# Tuning a minibinder against the phage gp6-like head-tail connector protein

The target was the phage gp6-like head-tail connector protein.

Target sequence: MMISIEDIRNNCRIDDDSEDDLLRIYLAAAQETVKQFTGRNWYENEVPDTDPTGMLYNSAVDMAMLLLTANWYKNREAVSAINSAWLPFGVGFLLQPYRIMWGDS

Starting binder sequence: SNEEFLSEEQREILAEVEDEFEDDILNLGRYFSNKSGVELEDEEVKEIMRDIVVEALKEVTPKTDEEREDFKYDLFRKFLEKLEELTQ

Structure prediction before any mutation:
Amino acid sequence: MMISIEDIRNNCRIDDDSEDDLLRIYLAAAQETVKQFTGRNWYENEVPDTDPTGMLYNSAVDMAMLLLTANWYKNREAVSAINSAWLPFGVGFLLQPYRIMWGDS
Amino acid sequence: SNEEFLSEEQREILAEVEDEFEDDILNLGRYFSNKSGVELEDEEVKEIMRDIVVEALKEVTPKTDEEREDFKYDLFRKFLEKLEELTQ
């Protein structure tokens, strides 16, 4: 359903679990970024009936989260990477179809 | 080879796009490789994007900020379509 720490490790070419605590922080940040960008809550298994705009994680959102975590991992010694408001182009491209456009109505 | 027919302006756009997109395309290439089991080397992935950019520049050289954004959107769409094709 959603990408795992192992998926992030494999993508970043990390051979052991020594940085898993850091990767968990990045994954949580990626989940929050997806939520804020799209305006939706995202779920692994079922969307509650009480949340009419919720969606299940899918491959596009998984790719976006992978790009975010990989970017932060590459720049992990540069605090500005996490503190920045900008997103990799690919993240916006992958998430745009799922945005709730509050200002359009 | 393909870039040898580009103007100086077009070569600058190519370099800027390649620099801006490098991390994204390498990470996407690894994602598709891991999911499909088809090996895509980093240099192959870079070449795929380079070819897409060069072909797009032969058709149009984006001038305005809006044209550049539309251009980049098309490049990414074509790139993902190509990765999906190669890993199907």

All structures and binding effects described here were predicted by computation, and none was measured in an experiment.

## Round 1: E59K/Y73N

E59K/Y73N came out ahead of the starting design in the prediction and became the running best. On binder helix 3, the small, polar Asn73 rested against target Phe93, as the tyrosine had. The charge reversal at position 59, on helix 2, involved no lasting contact with the target. The contacts did not explain the gain.

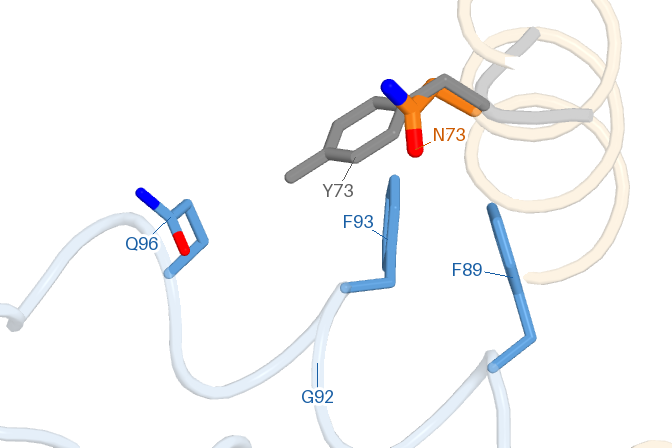
Y73N, with the old side chain in gray, the new one in orange, and target Phe89, Gly92, Phe93 and Gln96 in blue. The close-ups each come from a single predicted structure, whose polar contacts are dashed; the text goes by what most predictions agree on, which may be fewer bonds.

## Round 2: F21M/N27Y/K58L

F21M/N27Y/K58L ranked higher and was carried forward. On binder helix 1, Asn27 had hydrogen-bonded to target Asn11 and touched Leu67. Tyr27 bonded to Asn11 through its own backbone and covered target Leu67, Ala70 and Asn71. Binder Met21 kept the phenylalanine's contact with target Phe89, while position 58 stayed out of the interface. The ring's wider reach may have helped, although no substitution was tested alone.

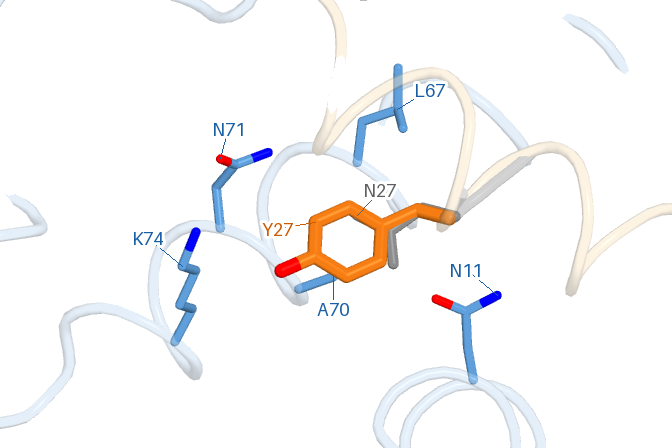
N27Y beside target Asn11, Leu67, Ala70, Asn71 and Lys74.

## Round 3: R30A/F76L

The predicted effect of R30A/F76L was strongly negative, and the pair was dropped. Arg30, on binder helix 1, had hydrogen-bonded to the backbone of target Asn11 and lain against Arg13. Phe76, on helix 3, had covered target Phe89, Gly90 and Phe93. Shrinking both side chains plausibly removed support from separate patches, but the variant could not be placed reliably on the target.

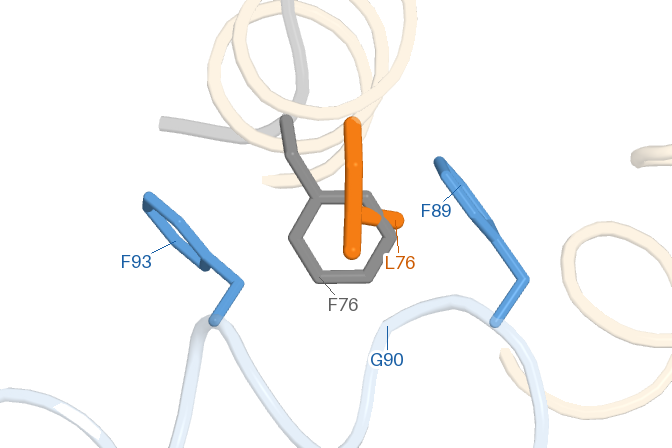
F76L with target Phe89, Gly90 and Phe93.

## Round 4: D23G/Y27L

D23G/Y27L fell far behind the running best. Binder Gly23 lost the aspartate's salt bridge to target Lys74, and Leu27 touched target Asn11 and Ala70 without the tyrosine's backbone hydrogen bond. Binder Asp24 also lost its bonds to the target backbone at Phe89 and Gly90. Glycine tends to destabilize helices, so this stretch of helix 1 may have loosened.

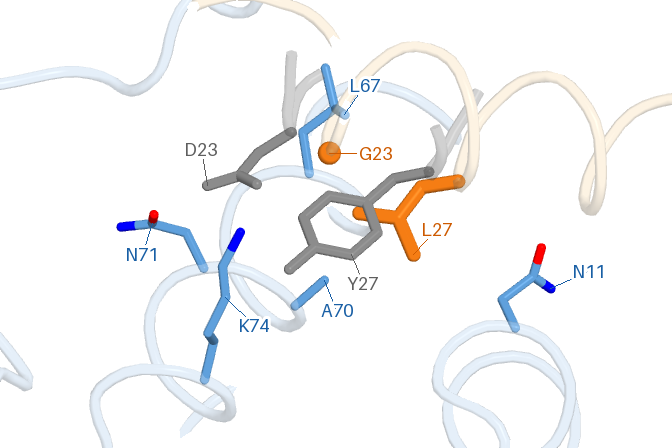
Y27L and D23G facing target Asn11, Leu67, Ala70, Asn71 and Lys74.

## Round 5: N34S/K72Y

N34S/K72Y ranked much lower and was discarded. On binder helix 1, Asn34 had grazed target Asn10 and Asn11, whereas serine brushed only Asn10. On helix 3, Tyr72 met target Phe89 as the lysine had. Elsewhere, binder Asp24 traded its hydrogen bond to the target Gly90 backbone for one to Asn71, suggesting a less favorable seating.

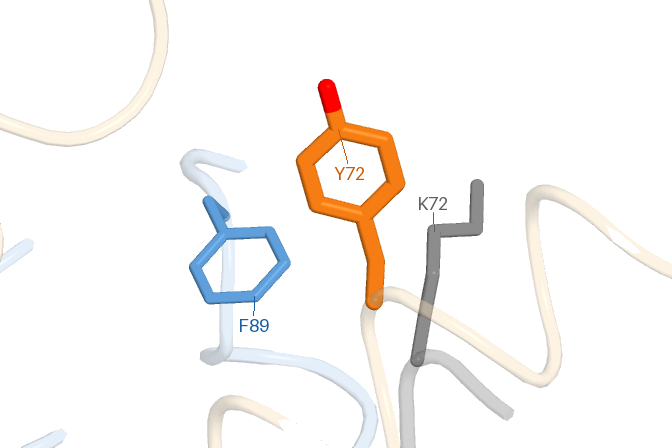
K72Y next to target Phe89.

## Round 6: D23K/Y27T

D23K/Y27T came out about level in the prediction, leaving the running best unchanged. Binder Lys23 gave up the salt bridge to target Lys74 but hydrogen-bonded to Asn75. Binder Thr27 kept the backbone bond to target Asn11 and nestled against Leu66, Leu67 and Ala70. Neither the salt bridge nor the aromatic ring therefore seemed essential when other contacts took their place.

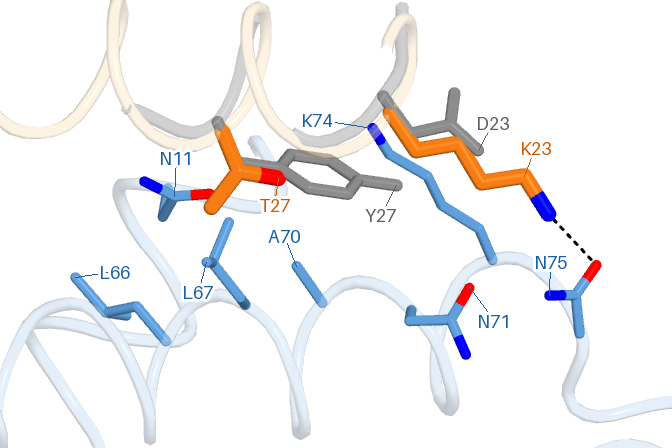
Y27T and D23K among target Asn11, Leu66, Leu67, Ala70, Lys74 and Asn75.

## Round 7: D23L/R30Y/D42I

D23L/R30Y/D42I had a large negative predicted effect and was not kept. Binder Leu23 still touched target Lys74 but could not pair with its charge, and Ile42, on helix 2, lost the salt bridge to target Arg13. Binder Tyr30 leaned on Arg13 without bonding to the Asn11 backbone. New hydrogen bonds from binder Asn34 apparently could not make up for these polar losses.

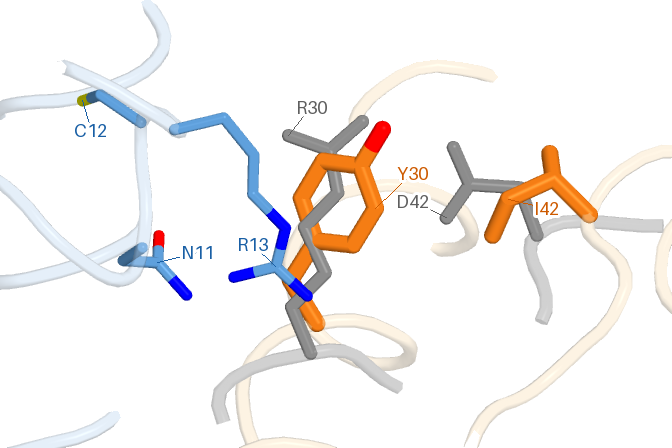
R30Y and D42I near target Asn11, Cys12 and Arg13.

## Round 8: L28F/R30N

With L28F/R30N, the design ranked far below the running best. Leu28, on binder helix 1, had fitted against the hydrophobic target residues Met63 and Leu67, while Arg30 had reached target Asn11 and Arg13. A bulkier ring might have crowded the first site and a shorter side chain covered less of the second, but the modelled arrangement was too uncertain to tell.

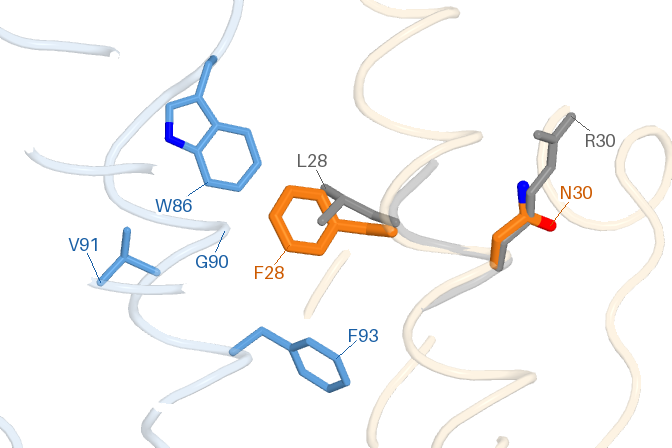
L28F and R30N, with the old binder laid onto the new pose, near target Trp86, Gly90, Val91 and Phe93.

## Round 9: D23E/N34Q/E69Y

D23E/N34Q/E69Y came out far behind and was set aside. Binder Glu23 preserved the salt bridge to target Lys74, Gln34 settled against target Asn10, and position 69 on helix 3 still only skimmed target Phe89. These mild local changes explained little. As in round 5, however, binder Asp24 switched its hydrogen bond from target Gly90 to Asn71.

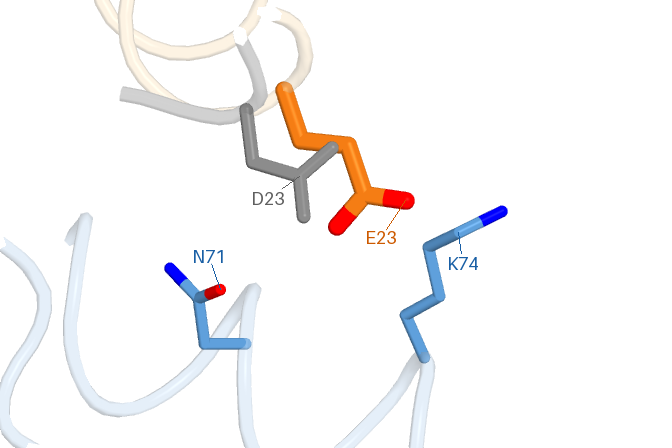
D23E alongside target Asn71 and Lys74.

## Round 10: Y31M/L80K

The prediction placed Y31M/L80K much lower than the running best. Tyr31, on binder helix 1, had covered target Met63 and Leu66, and Leu80, on helix 3, had met target Phe93. No dependable binding geometry emerged for the variant. Removing a ring from one hydrophobic patch and bringing a charge to another could each have been costly.

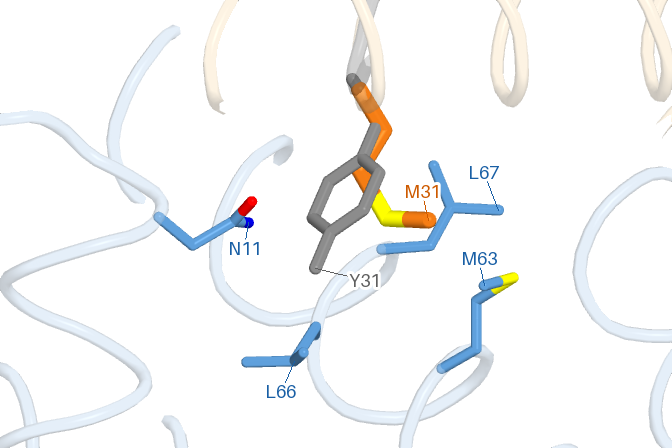
Y31M, with the old binder overlaid on the new pose, beside target Asn11, Met63, Leu66 and Leu67.

## Round 11: R30L/V54E/K72Y

For R30L/V54E/K72Y, the predicted effect was sharply negative, so the running best stood. Binder Leu30 still touched target Asn11 and Arg13, but its hydrocarbon side chain could not donate arginine's hydrogen bond. Binder Tyr72 stayed against target Phe89, and position 54 on helix 2 had no stable target partner. The lost bond was a plausible cause, though K72Y had also been part of the drop in round 5.

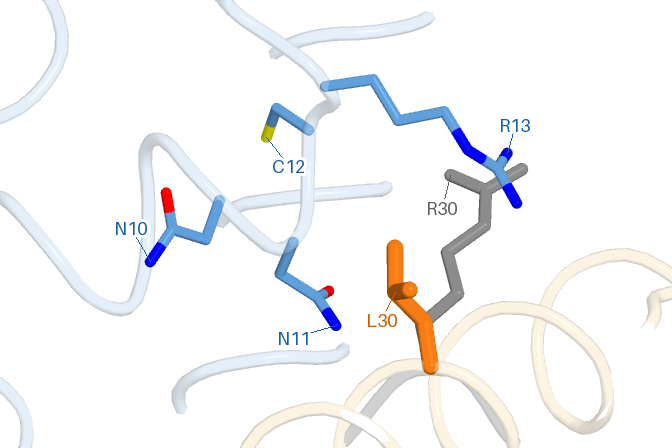
R30L with target Asn10, Asn11, Cys12 and Arg13.

## Round 12: Y27N/R30N/N73Y

Y27N/R30N/N73Y ranked far lower and was rejected. Of the tyrosine's partners, binder Asn27 retained only target Leu67. Binder Asn30 hydrogen-bonded to target Arg13 and the Asn11 backbone but lacked arginine's close fit against them. The restored Tyr73 touched both Phe89 and Phe93 on the target, yet that wider contact did not rescue the design.

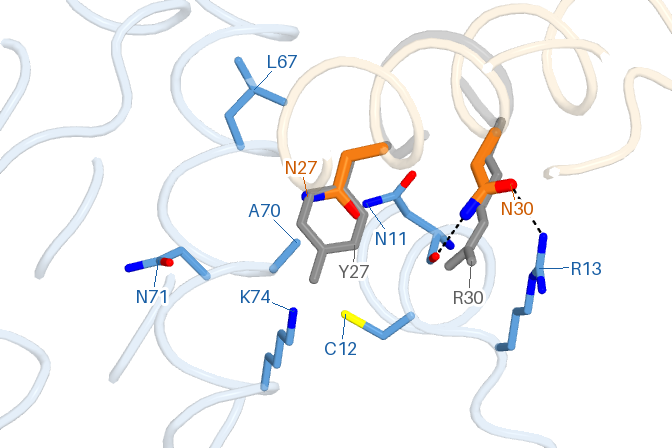
Y27N and R30N opposite target Asn11, Arg13, Leu67, Ala70 and Asn71.

## Round 13: M21V/N73L

M21V/N73L came out behind in the prediction and was not adopted. Binder Val21 remained against target Phe89, while position 73 moved from target Phe93 to Phe89 on becoming leucine. Losing the Phe93 contact may have mattered, as may replacing flexible methionine with a short, branched residue less suited to a helix.

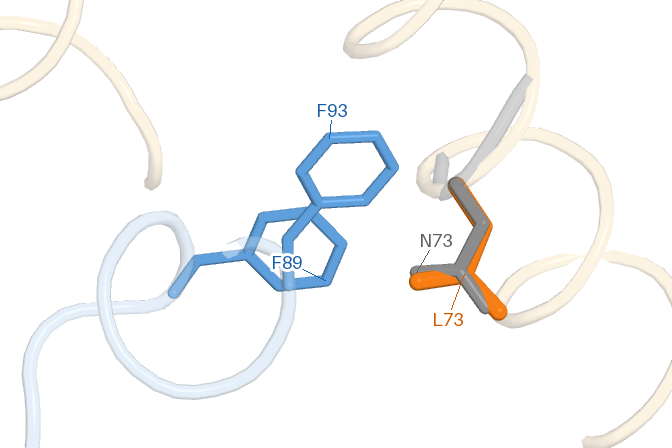
N73L near target Phe89 and Phe93.

## Round 14: Y27N/R30N

Y27N/R30N had a negative predicted effect, and the running best was retained. As in round 12, binder Asn27 touched only target Leu67, and Asn30 formed hydrogen bonds without arginine's broader contact. The drop was smaller this time, and the two variants differed only at position 73. That suggested asparagine suited the position better than tyrosine, at least in this background.

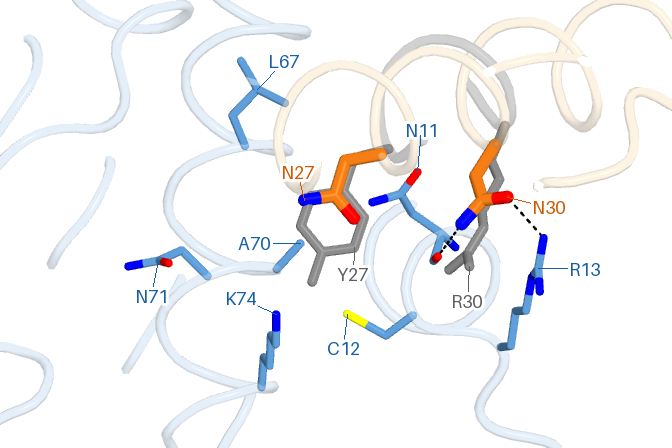
Y27N and R30N with target Asn11, Cys12, Arg13, Leu67, Ala70, Asn71 and Lys74.

## Round 15: M21V/N34T

M21V/N34T ranked lower and was dropped. Binder Val21 still met target Phe89, but Thr34 lost the asparagine's glancing contacts. Binder Asp24 again exchanged target Gly90 for Asn71 as its hydrogen-bond partner, and binder Leu80 left target Phe93. Both designs containing Val21 had now fallen behind, which hinted at a preference for methionine without isolating it.

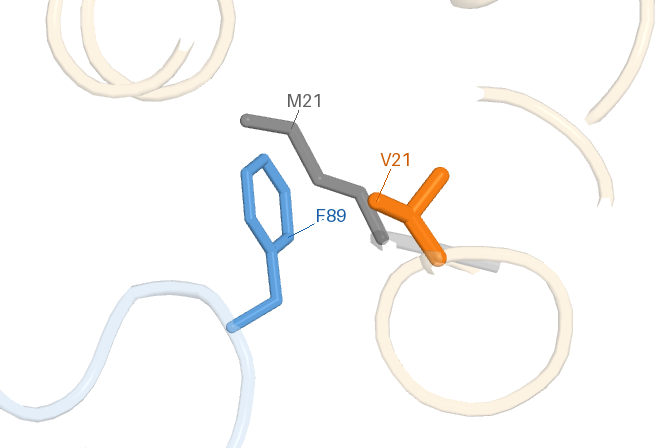
M21V beside target Phe89.

## Round 16: I25V/L26I

The predicted effect of I25V/L26I was positive, making this the new running best. Neither helix 1 position held a persistent contact with the target before or after, so the contacts offered no explanation. These conservative hydrophobic substitutions may have adjusted the binder's own packing behind its binding face.

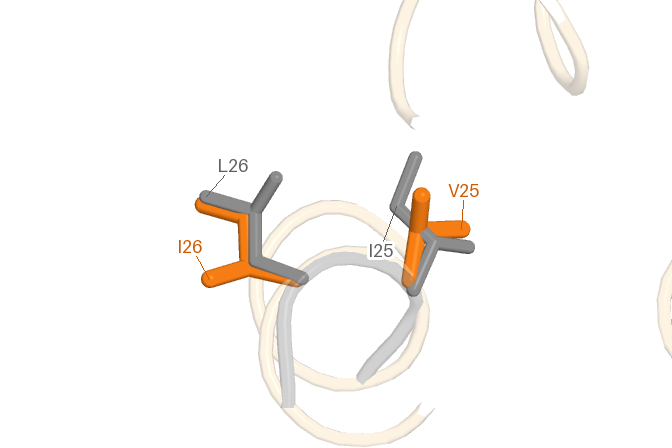
I25V and L26I, with no target residue close enough to be drawn.

## Round 17: D24K/Y27R/R77P

D24K/Y27R/R77P finished far behind the running best. Binder Lys24 touched target Leu67, Pro88 and Phe89 but lost the aspartate's bond to the Gly90 backbone. Binder Arg27 kept the backbone bond to target Asn11. Pro77 still met target Phe93, although binder Asn73 no longer did. Proline lacks the amide hydrogen that helices rely on, so strain in helix 3 may have compounded the loss at position 24.

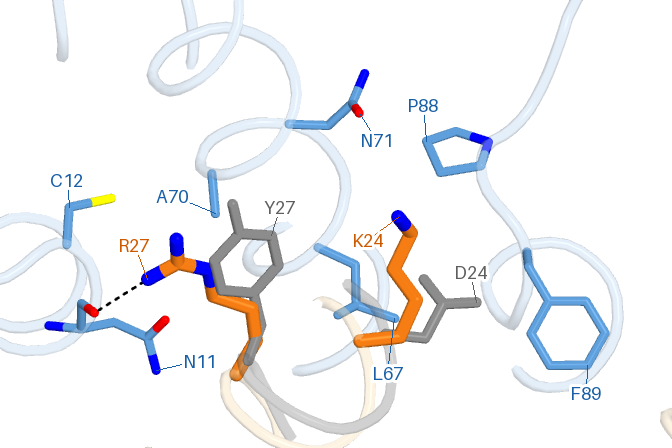
Y27R and D24K among target Asn11, Leu67, Ala70, Asn71, Pro88 and Phe89.

## Round 18: M21F/F76I

M21F/F76I ranked much lower and was not kept. Binder Met21 and Phe76 had both rested on target Phe89, with Phe76 extending over Gly90 and Phe93. The variant's position on the target was uncertain, so its new contacts could not be read. Because the starting design had accommodated Phe21, loss of the ring at 76 seemed the likelier cause.

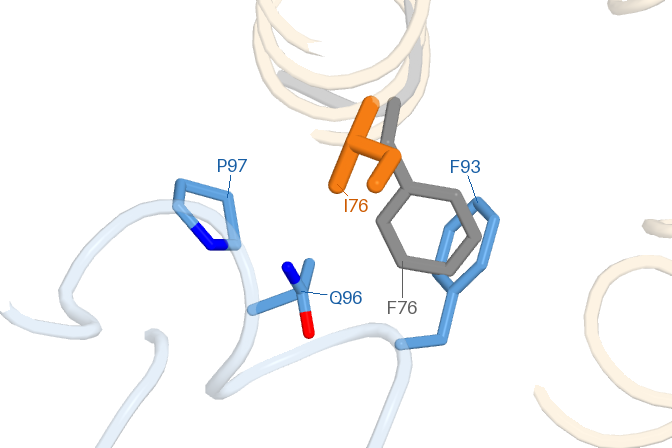
F76I, with the old binder superimposed on the new pose, near target Phe93, Gln96 and Pro97.

## The final design

The best design overall came from round 16 and carried F21M/I25V/L26I/N27Y/K58L/E59K/Y73N. It came out far ahead of the starting design in the prediction, and its interface was modelled with confidence.

Final binder sequence: SNEEFLSEEQREILAEVEDEMEDDVIYLGRYFSNKSGVELEDEEVKEIMRDIVVEALLKVTPKTDEEREDFKNDLFRKFLEKLEELTQ

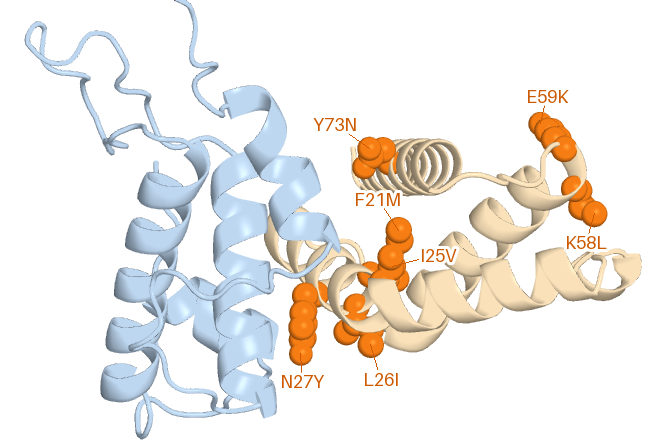
The whole final complex, with the target in pale blue, the binder in pale orange, and side chains that differ from the start as orange spheres.

## What this target wants from a binder

The predictions favored hydrophobic coverage of two target patches. On binder helix 1, Tyr27, Leu28, Tyr31 and Phe32 covered the surface formed by target Met63, Leu66, Leu67 and Ala70. Around target Phe89, Gly90 and Phe93, the favored arrangement was an aromatic Phe76 supported by Met21, Leu80, the long side chains of Lys72 and Arg77, and a small, polar Asn73.

The favored polar contacts often involved backbone atoms. Binder Asp24 bonded to the backbone of target Gly90, and Arg30 to that of target Asn11. Arg30 also lay against target Arg13 despite their like charges, perhaps helped by the salt bridge from binder Asp42 to Arg13. Position 27 did best with tyrosine, or with threonine alongside Lys23, both of which kept its backbone bond to Asn11. Position 23 was otherwise best served by aspartate paired with target Lys74.

The predictions disfavored every design that replaced binder Arg30 or Phe76, or that lost the bond from Asp24 to target Gly90. Designs with glycine at 23, proline at 77, lysine at 80, tyrosine at 72, valine at 21 or a replacement for Asn34 also ranked lower. Since substitutions always came in groups, these were patterns across predictions rather than established effects of single residues.